The target is a cystatin-A-like protein from Ovalentaria: MTDFCHEGWSETEPATEEIQRICDEVKGQVEERTNTKYGIFRALQYRSQVVEGMNYLIKIHAGGFIYLHVMVFEAYGGKLSVIGVEEGHTKEDPLVPF

The starting antibody Fv, with heavy (HC) and light (LC) chains each numbered sequentially: VH: EVQLVESGGGLVQPKGSLKLSCAASGFTFSKKMMNWVRQAPGKGLEWVARILSKAIDYVTYYADSVKDRFTISRDDSQSMLYLQMNNLKTEDTAMYYCVRGNGDYWGQGTSVTVSS VL: DIQMTQSPASLSASVGETVTITCRASGNVHNYLAWFQQKQGKSPQLLVYNAKKLADGVPSRFSGSGSGTQYSLKINSLQPEDFGSYYCQHYRGAQLTFGGGTKLEIK

The predicted pose of the binder on its target:
Amino acid sequence: MTDFCHEGWSETEPATEEIQRICDEVKGQVEERTNTKYGIFRALQYRSQVVEGMNYLIKIHAGGFIYLHVMVFEAYGGKLSVIGVEEGHTKEDPLVPF
Amino acid sequence: EVQLVESGGGLVQPKGSLKLSCAASGFTFSKKMMNWVRQAPGKGLEWVARILSKAIDYVTYYADSVKDRFTISRDDSQSMLYLQMNNLKTEDTAMYYCVRGNGDYWGQGTSVTVSS
Amino acid sequence: DIQMTQSPASLSASVGETVTITCRASGNVHNYLAWFQQKQGKSPQLLVYNAKKLADGVPSRFSGSGSGTQYSLKINSLQPEDFGSYYCQHYRGAQLTFGGGTKLEIK
Repeated sequence: MTDFCHEGWSETEPATEEIQRICDEVKGQVEERTNTKYGIFRALQYRSQVVEGMNYLIKIHAGGFIYLHVMVFEAYGGKLSVIGVEEGHTKEDPLVPF
Repeated sequence: EVQLVESGGGLVQPKGSLKLSCAASGFTFSKKMMNWVRQAPGKGLEWVARILSKAIDYVTYYADSVKDRFTISRDDSQSMLYLQMNNLKTEDTAMYYCVRGNGDYWGQGTSVTVSS
Repeated sequence: DIQMTQSPASLSASVGETVTITCRASGNVHNYLAWFQQKQGKSPQLLVYNAKKLADGVPSRFSGSGSGTQYSLKINSLQPEDFGSYYCQHYRGAQLTFGGGTKLEIK
């Protein structure tokens, strides 16, 4: 990829402490979208995409057999917004941008 | 293929004004954020200004050293990027580059000399 | 904001040697880091982005590494065409912040 301003999702990578911090910060937004409170909210894997800011696609284990794919936008200045949530995934489902 | 061609540089006196242009081709200009980056003679690279794409309402950002003196703008219908430079100072003397995104494509630059 | 300290400022090396250029950020840049090459009289060109990813057409003898606040560009088996200036740049946030540059001279 030659344009690192847009396009080109990264390969899937293991979640880092920074990705977990992002998940913790947006947990309330995810809970609002799914109308569900989660006791466990552990990032497992992610992909990132450079945009005018940064997009993250994160696989989150939310307890039991609940796995979410969550799309987060980080604006310049650091504001995080959930821009999509897919429920009903499995641990093994690949992260596919939506 | 992707081309960025700057123009409008020249010799100007302190406190004068100059408007730089950058003609873009080979990509969808309206979808890309754009920048001006400068390099004083024999010195390193200094980011000057950024303008976001139409999707993000053309929000602009400026280096502190040029804030309130320089204005970045764009015309997506003509695929043009601009830098209006007012109240020029000798420290603004540099090669000015048109830069796409976070630096994946650079123009050849246009030279600005601010001197009495 | 986050400043980049690049070292060394200049470096002399022979063809075939391996060289490493480093950048230290004053805060975590989260791998939003790029490396650029500027040959004399030319515009900068992208070498590496996202800390470790090679831009299209960049020879595999170039590699980026690091995380957090410390990053490196390594050039294996230095070639005559590799001399020039190298800059790191973070893009954490709205502005682009460059390191001070490294001038690589070939003996």

All structures and binding outcomes here are computed predictions, and none has been tested by experiment.

## Candidate 1: HC S53->K

HC S53->K is predicted to weaken binding. In the template, the best design so far, this CDR-H2 serine holds target E52 through both backbone and side-chain hydrogen bonding. A lysine might seem a natural partner for glutamate, but the variant cannot be placed reliably on the target. The short reach of serine may matter more than an opposite charge.

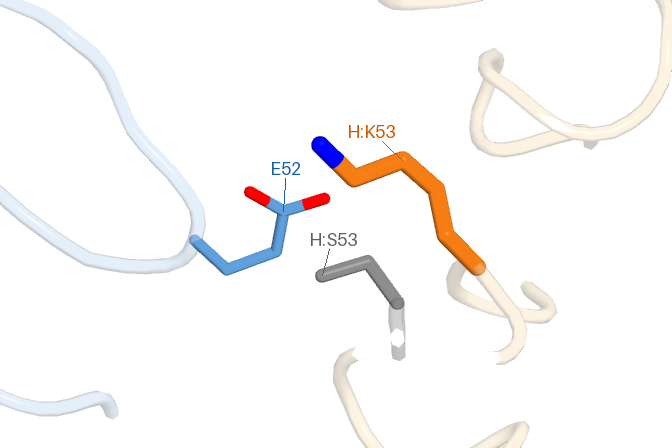
HC S53->K beside target E52, with the old side chain in gray, the new one in orange and the target in blue. Dashes in these pictures mark polar contacts in a single prediction; the text follows the consensus of the predictions, so the two can differ.

## Candidate 2: LC A94->M

With LC A94->M, the antibody is expected to bind the target more loosely. The CDR-L3 alanine rests against target Y76, and with methionine in its place the binding geometry becomes uncertain. There may be room beside that ring for a methyl group and little more.

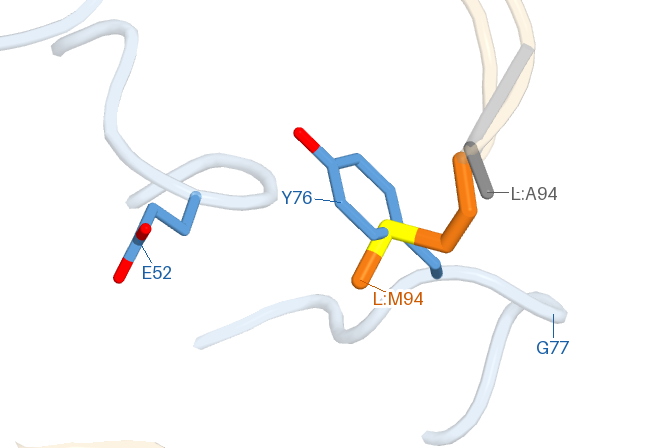
LC A94->M, laid onto the template's pose, with target E52, Y76 and G77.

## Candidate 3: HC R50->G

Once HC R50->G is made, binding is expected to decrease relative to the template. This CDR-H2 arginine forms a hydrogen bond with target Y76. Glycine has no side chain to supply that bond, which plausibly explains why no dependable model of the complex emerges.

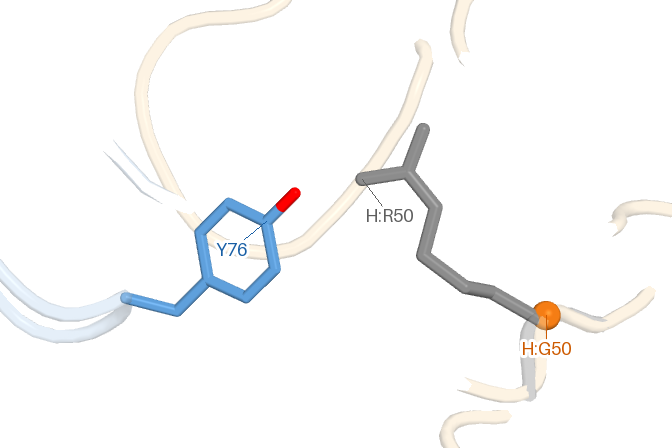
HC R50->G, superimposed on the template's pose, with target Y76.

## Candidate 4: LC Y49->D

Predicted binding after LC Y49->D is about the same. The framework tyrosine lies against target F4, and aspartate keeps that contact despite being smaller and charged. The antibody shifts on the target, so that LC Y32 gains a hydrogen bond to target S48 while LC R92 loses its salt bridge to target E74. These changes may offset each other, and the swap is not kept.

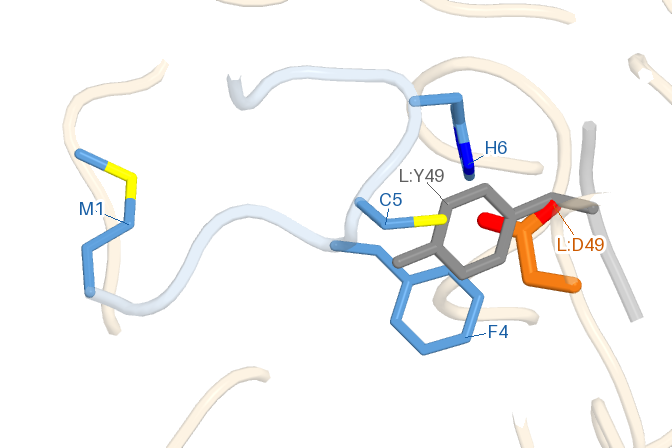
LC Y49->D with target M1, F4, C5 and H6.

## Candidate 5: HC S53->R

HC S53->R weakens modelled binding. The serine that hydrogen-bonds to target E52 is again replaced, and arginine, like lysine, leaves the complex without a well-defined arrangement. Both results suggest that a long, positive side chain cannot reproduce the close fit of a small hydroxyl. The starting design remains the template.

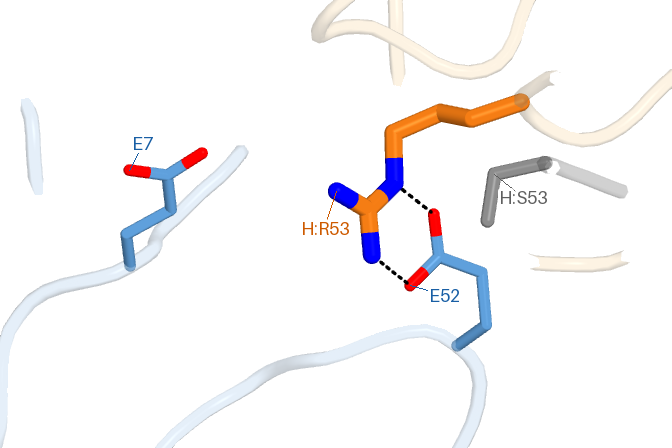
HC S53->R with target E7 and E52.

## Candidate 6: LC H30->L

With LC H30->L, the antibody is predicted to bind more tightly. The CDR-L1 histidine touches target E18 and hydrogen-bonds to it. Leucine gives up the bond but stays against E18 and also reaches target I19 and Y56, spanning a helix and a strand. A nonpolar side chain probably suits this partly hydrophobic patch better.

Nearby, LC N28 and LC R92 now lean on target E18, and LC Y32 gains a hydrogen bond to target S48, so some of the benefit may come through neighbours. This candidate becomes the template.

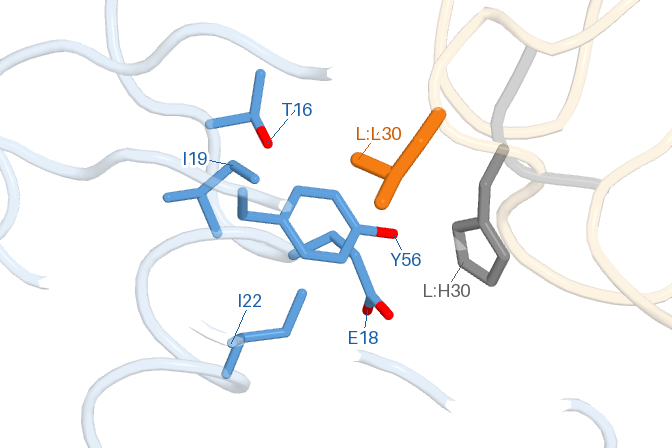
LC H30->L with target T16, E18, I19, I22 and Y56.

## Candidate 7: LC R92->F

Once LC R92->F is introduced, binding is expected to fall below that of the new template. The CDR-L3 arginine forms salt bridges with target E18 and E74, although it also sits near the like charge of target R21. Phenylalanine removes attraction and repulsion together, and the variant has no trustworthy placement. The salt bridges appear to be worth more than the repulsion costs.

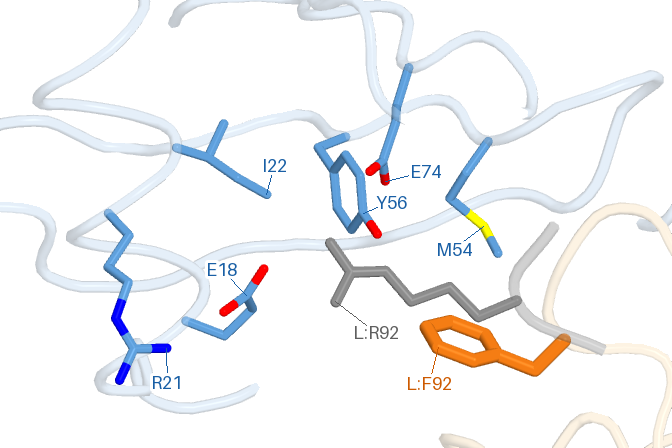
LC R92->F with target E18, R21, I22, M54, Y56 and E74.

## Candidate 8: HC R50->Y

Computed binding after HC R50->Y is much weaker. The swap removes the arginine that hydrogen-bonds to target Y76, and although tyrosine can form such bonds too, no convincing complex results. Since neither glycine nor a large aromatic serves here, the position seems to depend on arginine's particular reach and polar tip.

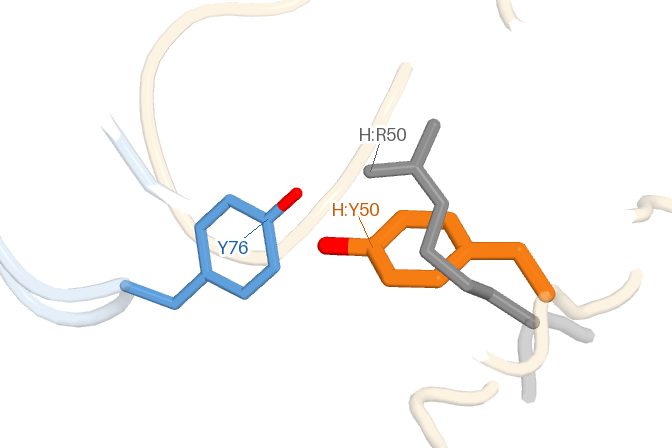
HC R50->Y, laid onto the template's pose, with target Y76.

## Candidate 9: HC D104->Y

HC D104->Y has essentially no effect on predicted binding. The CDR-H3 aspartate contacts target F4 and C5, whereas tyrosine lies against target M1 and T2 at the very start of the chain. LC Y49 meanwhile loses its own contact with T2. This looks like an even trade along the target's N-terminus, and the template keeps aspartate.

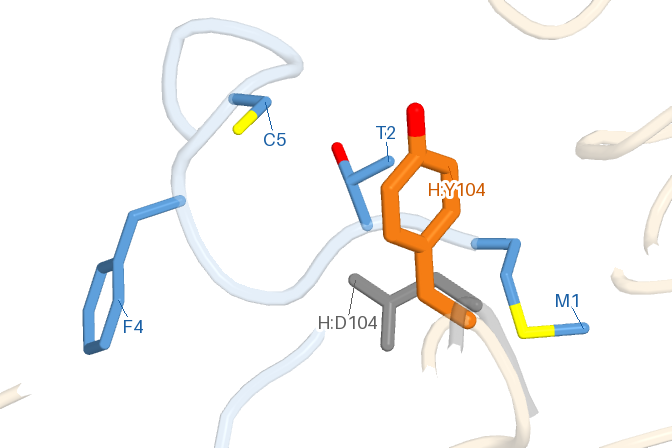
HC D104->Y with target M1, T2, F4 and C5.

## Candidate 10: LC A94->N

Carrying LC A94->N, the antibody is predicted to bind far more loosely. Alanine offers target Y76 a small nonpolar surface, while the asparagine variant cannot be positioned with any certainty. Methionine is hydrophobic and asparagine polar, but both are larger than alanine, so crowding is the likely common cause. Polarity may add a further penalty.

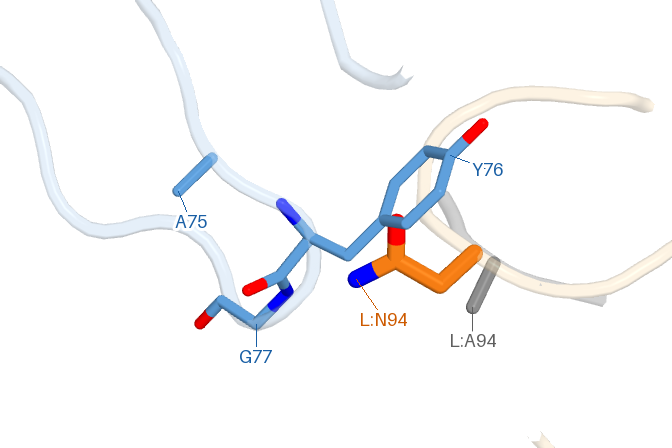
LC A94->N, superimposed on the template's pose, with target A75, Y76 and G77.

## Candidate 11: LC R92->K

With LC R92->K in place, binding is expected to decrease relative to the template. Lysine preserves the positive charge, yet it makes no lasting contact with the target, where arginine bridges target E18 and E74. The losses spread: LC N28 parts from target E18, and LC L30 from target Y56. Charge alone seems insufficient, perhaps because it takes arginine's longer reach and broad guanidinium group to engage both glutamates.

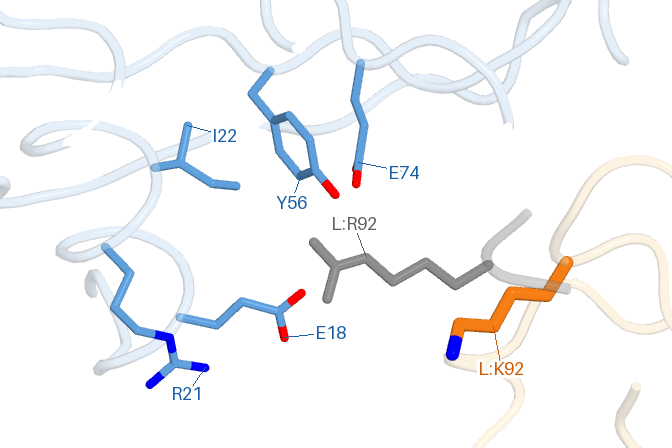
LC R92->K with target E18, R21, I22, Y56 and E74.

## Candidate 12: HC I56->M

Predicted binding after HC I56->M is stronger. At this CDR-H2 position, isoleucine and methionine both sit against target E52, so the contacts do not explain the gain. The flexible, unbranched methionine might simply settle more comfortably along the glutamate. The swap joins LC H30->L in the template.

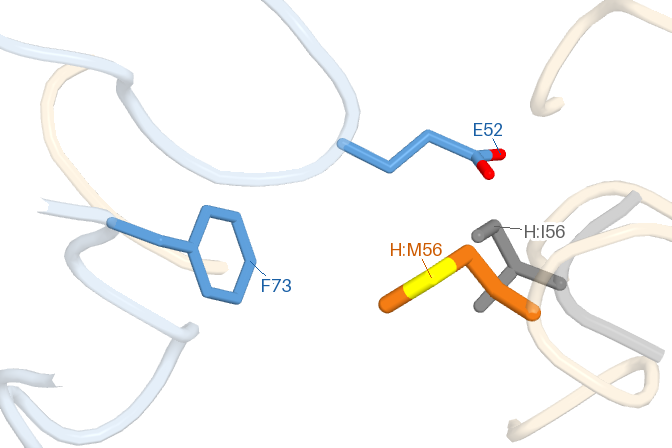
HC I56->M with target E52 and F73.

## Candidate 13: HC G103->W

HC G103->W is computed to weaken binding. The CDR-H3 glycine only grazes target F4, and tryptophan makes fuller contact. Hydrogen bonds also appear between LC Y32 and target Y56, and between the backbones of LC A94 and target Y76.

However, HC L52 loses touch with target E52, and LC Y32 gives up its hydrogen bond to target S48 and its contact with target V50. The bulky ring seems to buy local contact at the expense of the wider fit, and glycine stays.

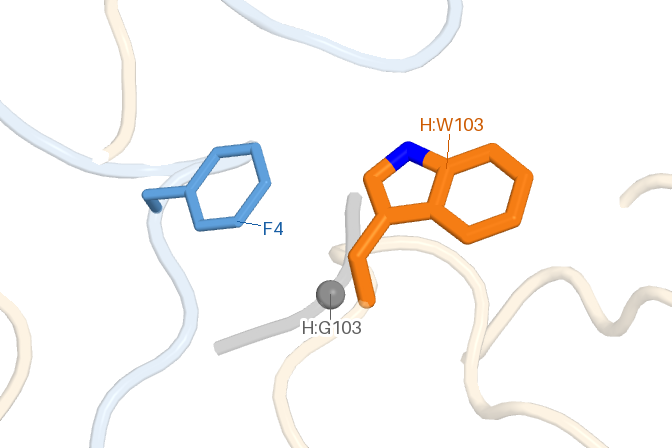
HC G103->W with target F4.

## Candidate 14: LC Y49->I

With LC Y49->I, the antibody is predicted to bind much like the template. Tyrosine here touches target T2 and F4, while isoleucine retains only F4. Taken with the aspartate result, this suggests that the position needs no aromatic ring and that quite different side chains can flank F4. The swap is not carried forward.

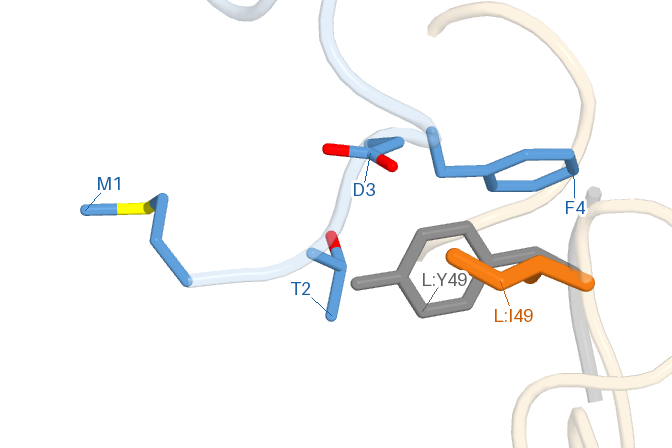
LC Y49->I with target M1, T2, D3 and F4.

## Candidate 15: LC Y32->V

Once LC Y32->V is made, binding is expected to increase relative to the template. The CDR-L1 tyrosine hydrogen-bonds to target S48 and lies against S48, V50 and M54. Valine keeps only the hydrophobic contact with target M54, so the contacts alone do not account for the improvement. A compact side chain may let the surrounding loops seat better. This candidate becomes the template.

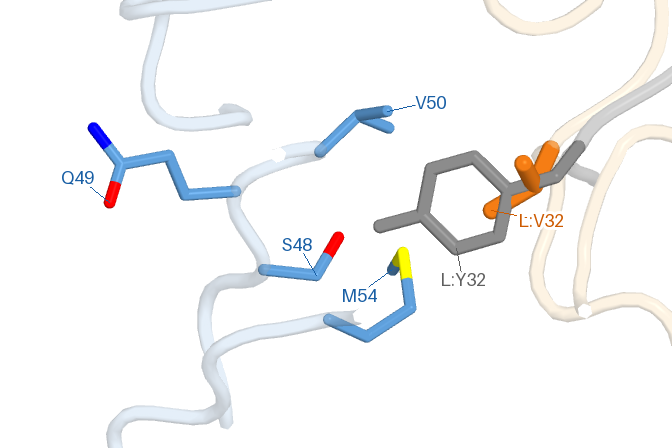
LC Y32->V with target S48, Q49, V50 and M54.

## Candidate 16: LC R92->G

Modelled binding after LC R92->G is much weaker. In the current template, arginine hydrogen-bonds to target Y56 as well as forming salt bridges with target E18 and E74. Glycine loses all of this and merely brushes target M54 and Y76, and a new contact between LC L30 and target T16 does not compensate. As with phenylalanine and lysine, the loss of arginine's polar network is the probable cause.

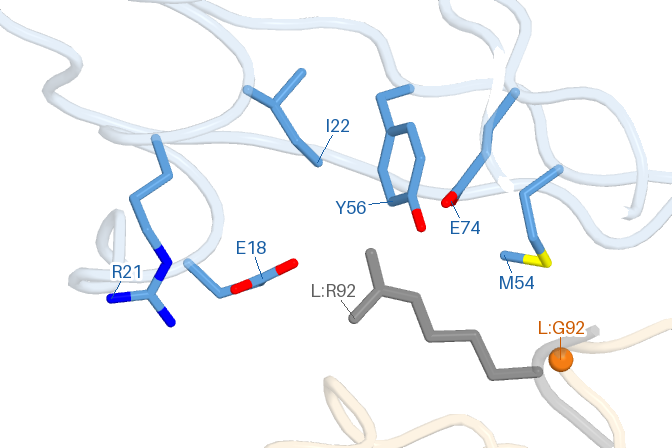
LC R92->G with target E18, R21, I22, M54, Y56 and E74.

## Candidate 17: HC K31->E

HC K31->E has no appreciable effect on predicted binding. Neither lysine nor glutamate at this CDR-H1 position keeps in contact with the target, which is presumably why even a charge reversal makes so little difference. The template is unchanged.

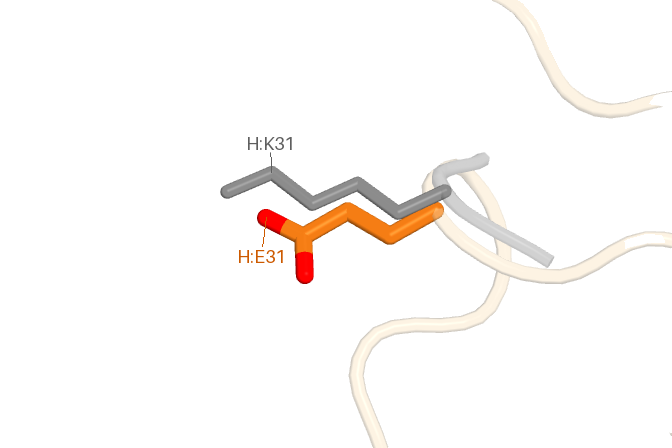
HC K31->E, with no target residue close enough to be drawn.

## The final design

The best design combines HC I56->M / LC H30->L / LC Y32->V. It is predicted to bind far better than the starting antibody, and its interface is modelled with confidence.

Its sequence is: VH: EVQLVESGGGLVQPKGSLKLSCAASGFTFSKKMMNWVRQAPGKGLEWVARILSKAMDYVTYYADSVKDRFTISRDDSQSMLYLQMNNLKTEDTAMYYCVRGNGDYWGQGTSVTVSS VL: DIQMTQSPASLSASVGETVTITCRASGNVLNVLAWFQQKQGKSPQLLVYNAKKLADGVPSRFSGSGSGTQYSLKINSLQPEDFGSYYCQHYRGAQLTFGGGTKLEIK

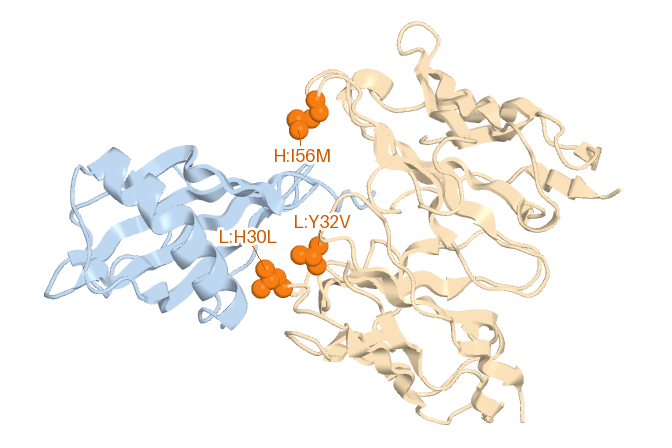
The whole final complex, with the target in pale blue, the antibody in pale orange and the side chains of HC I56->M / LC H30->L / LC Y32->V as orange spheres.

## What this target wants from a binder

Where the target's helix meets its strands, the predictions favor aliphatic side chains alongside a well-placed arginine. Leucine at LC 30 covers target E18, I19 and Y56, and a compact valine at LC 32 meets target M54. Arginine at LC 92 links target E18, E74 and Y56, and even lysine is a poorer substitute.

Around target Y76, they favor a hydrogen-bonding arginine at HC 50 and a small alanine at LC 94, with HC M33, L52 and Y61 also lining the ring. Target E52 is best served by serine at HC 53 for hydrogen bonds, with nonpolar support from HC M33, L52 and M56.

At the target's N-terminus, F4 is surrounded by HC N102 and D104 and by LC L46, Y49 and Y91, while HC K32 forms a salt bridge with target D3. The swaps tried at LC 49 and HC 104 are tolerated but bring no predicted gain, as is true of the one at HC 31, outside the interface.

The predictions argue against long positive side chains at HC 53, larger residues at LC 94, tryptophan at HC 103, and replacing the arginine at HC 50 or LC 92. They favor keeping those positions intact and refining the nonpolar fit around them, even where that means a smaller side chain or the loss of a hydrogen bond.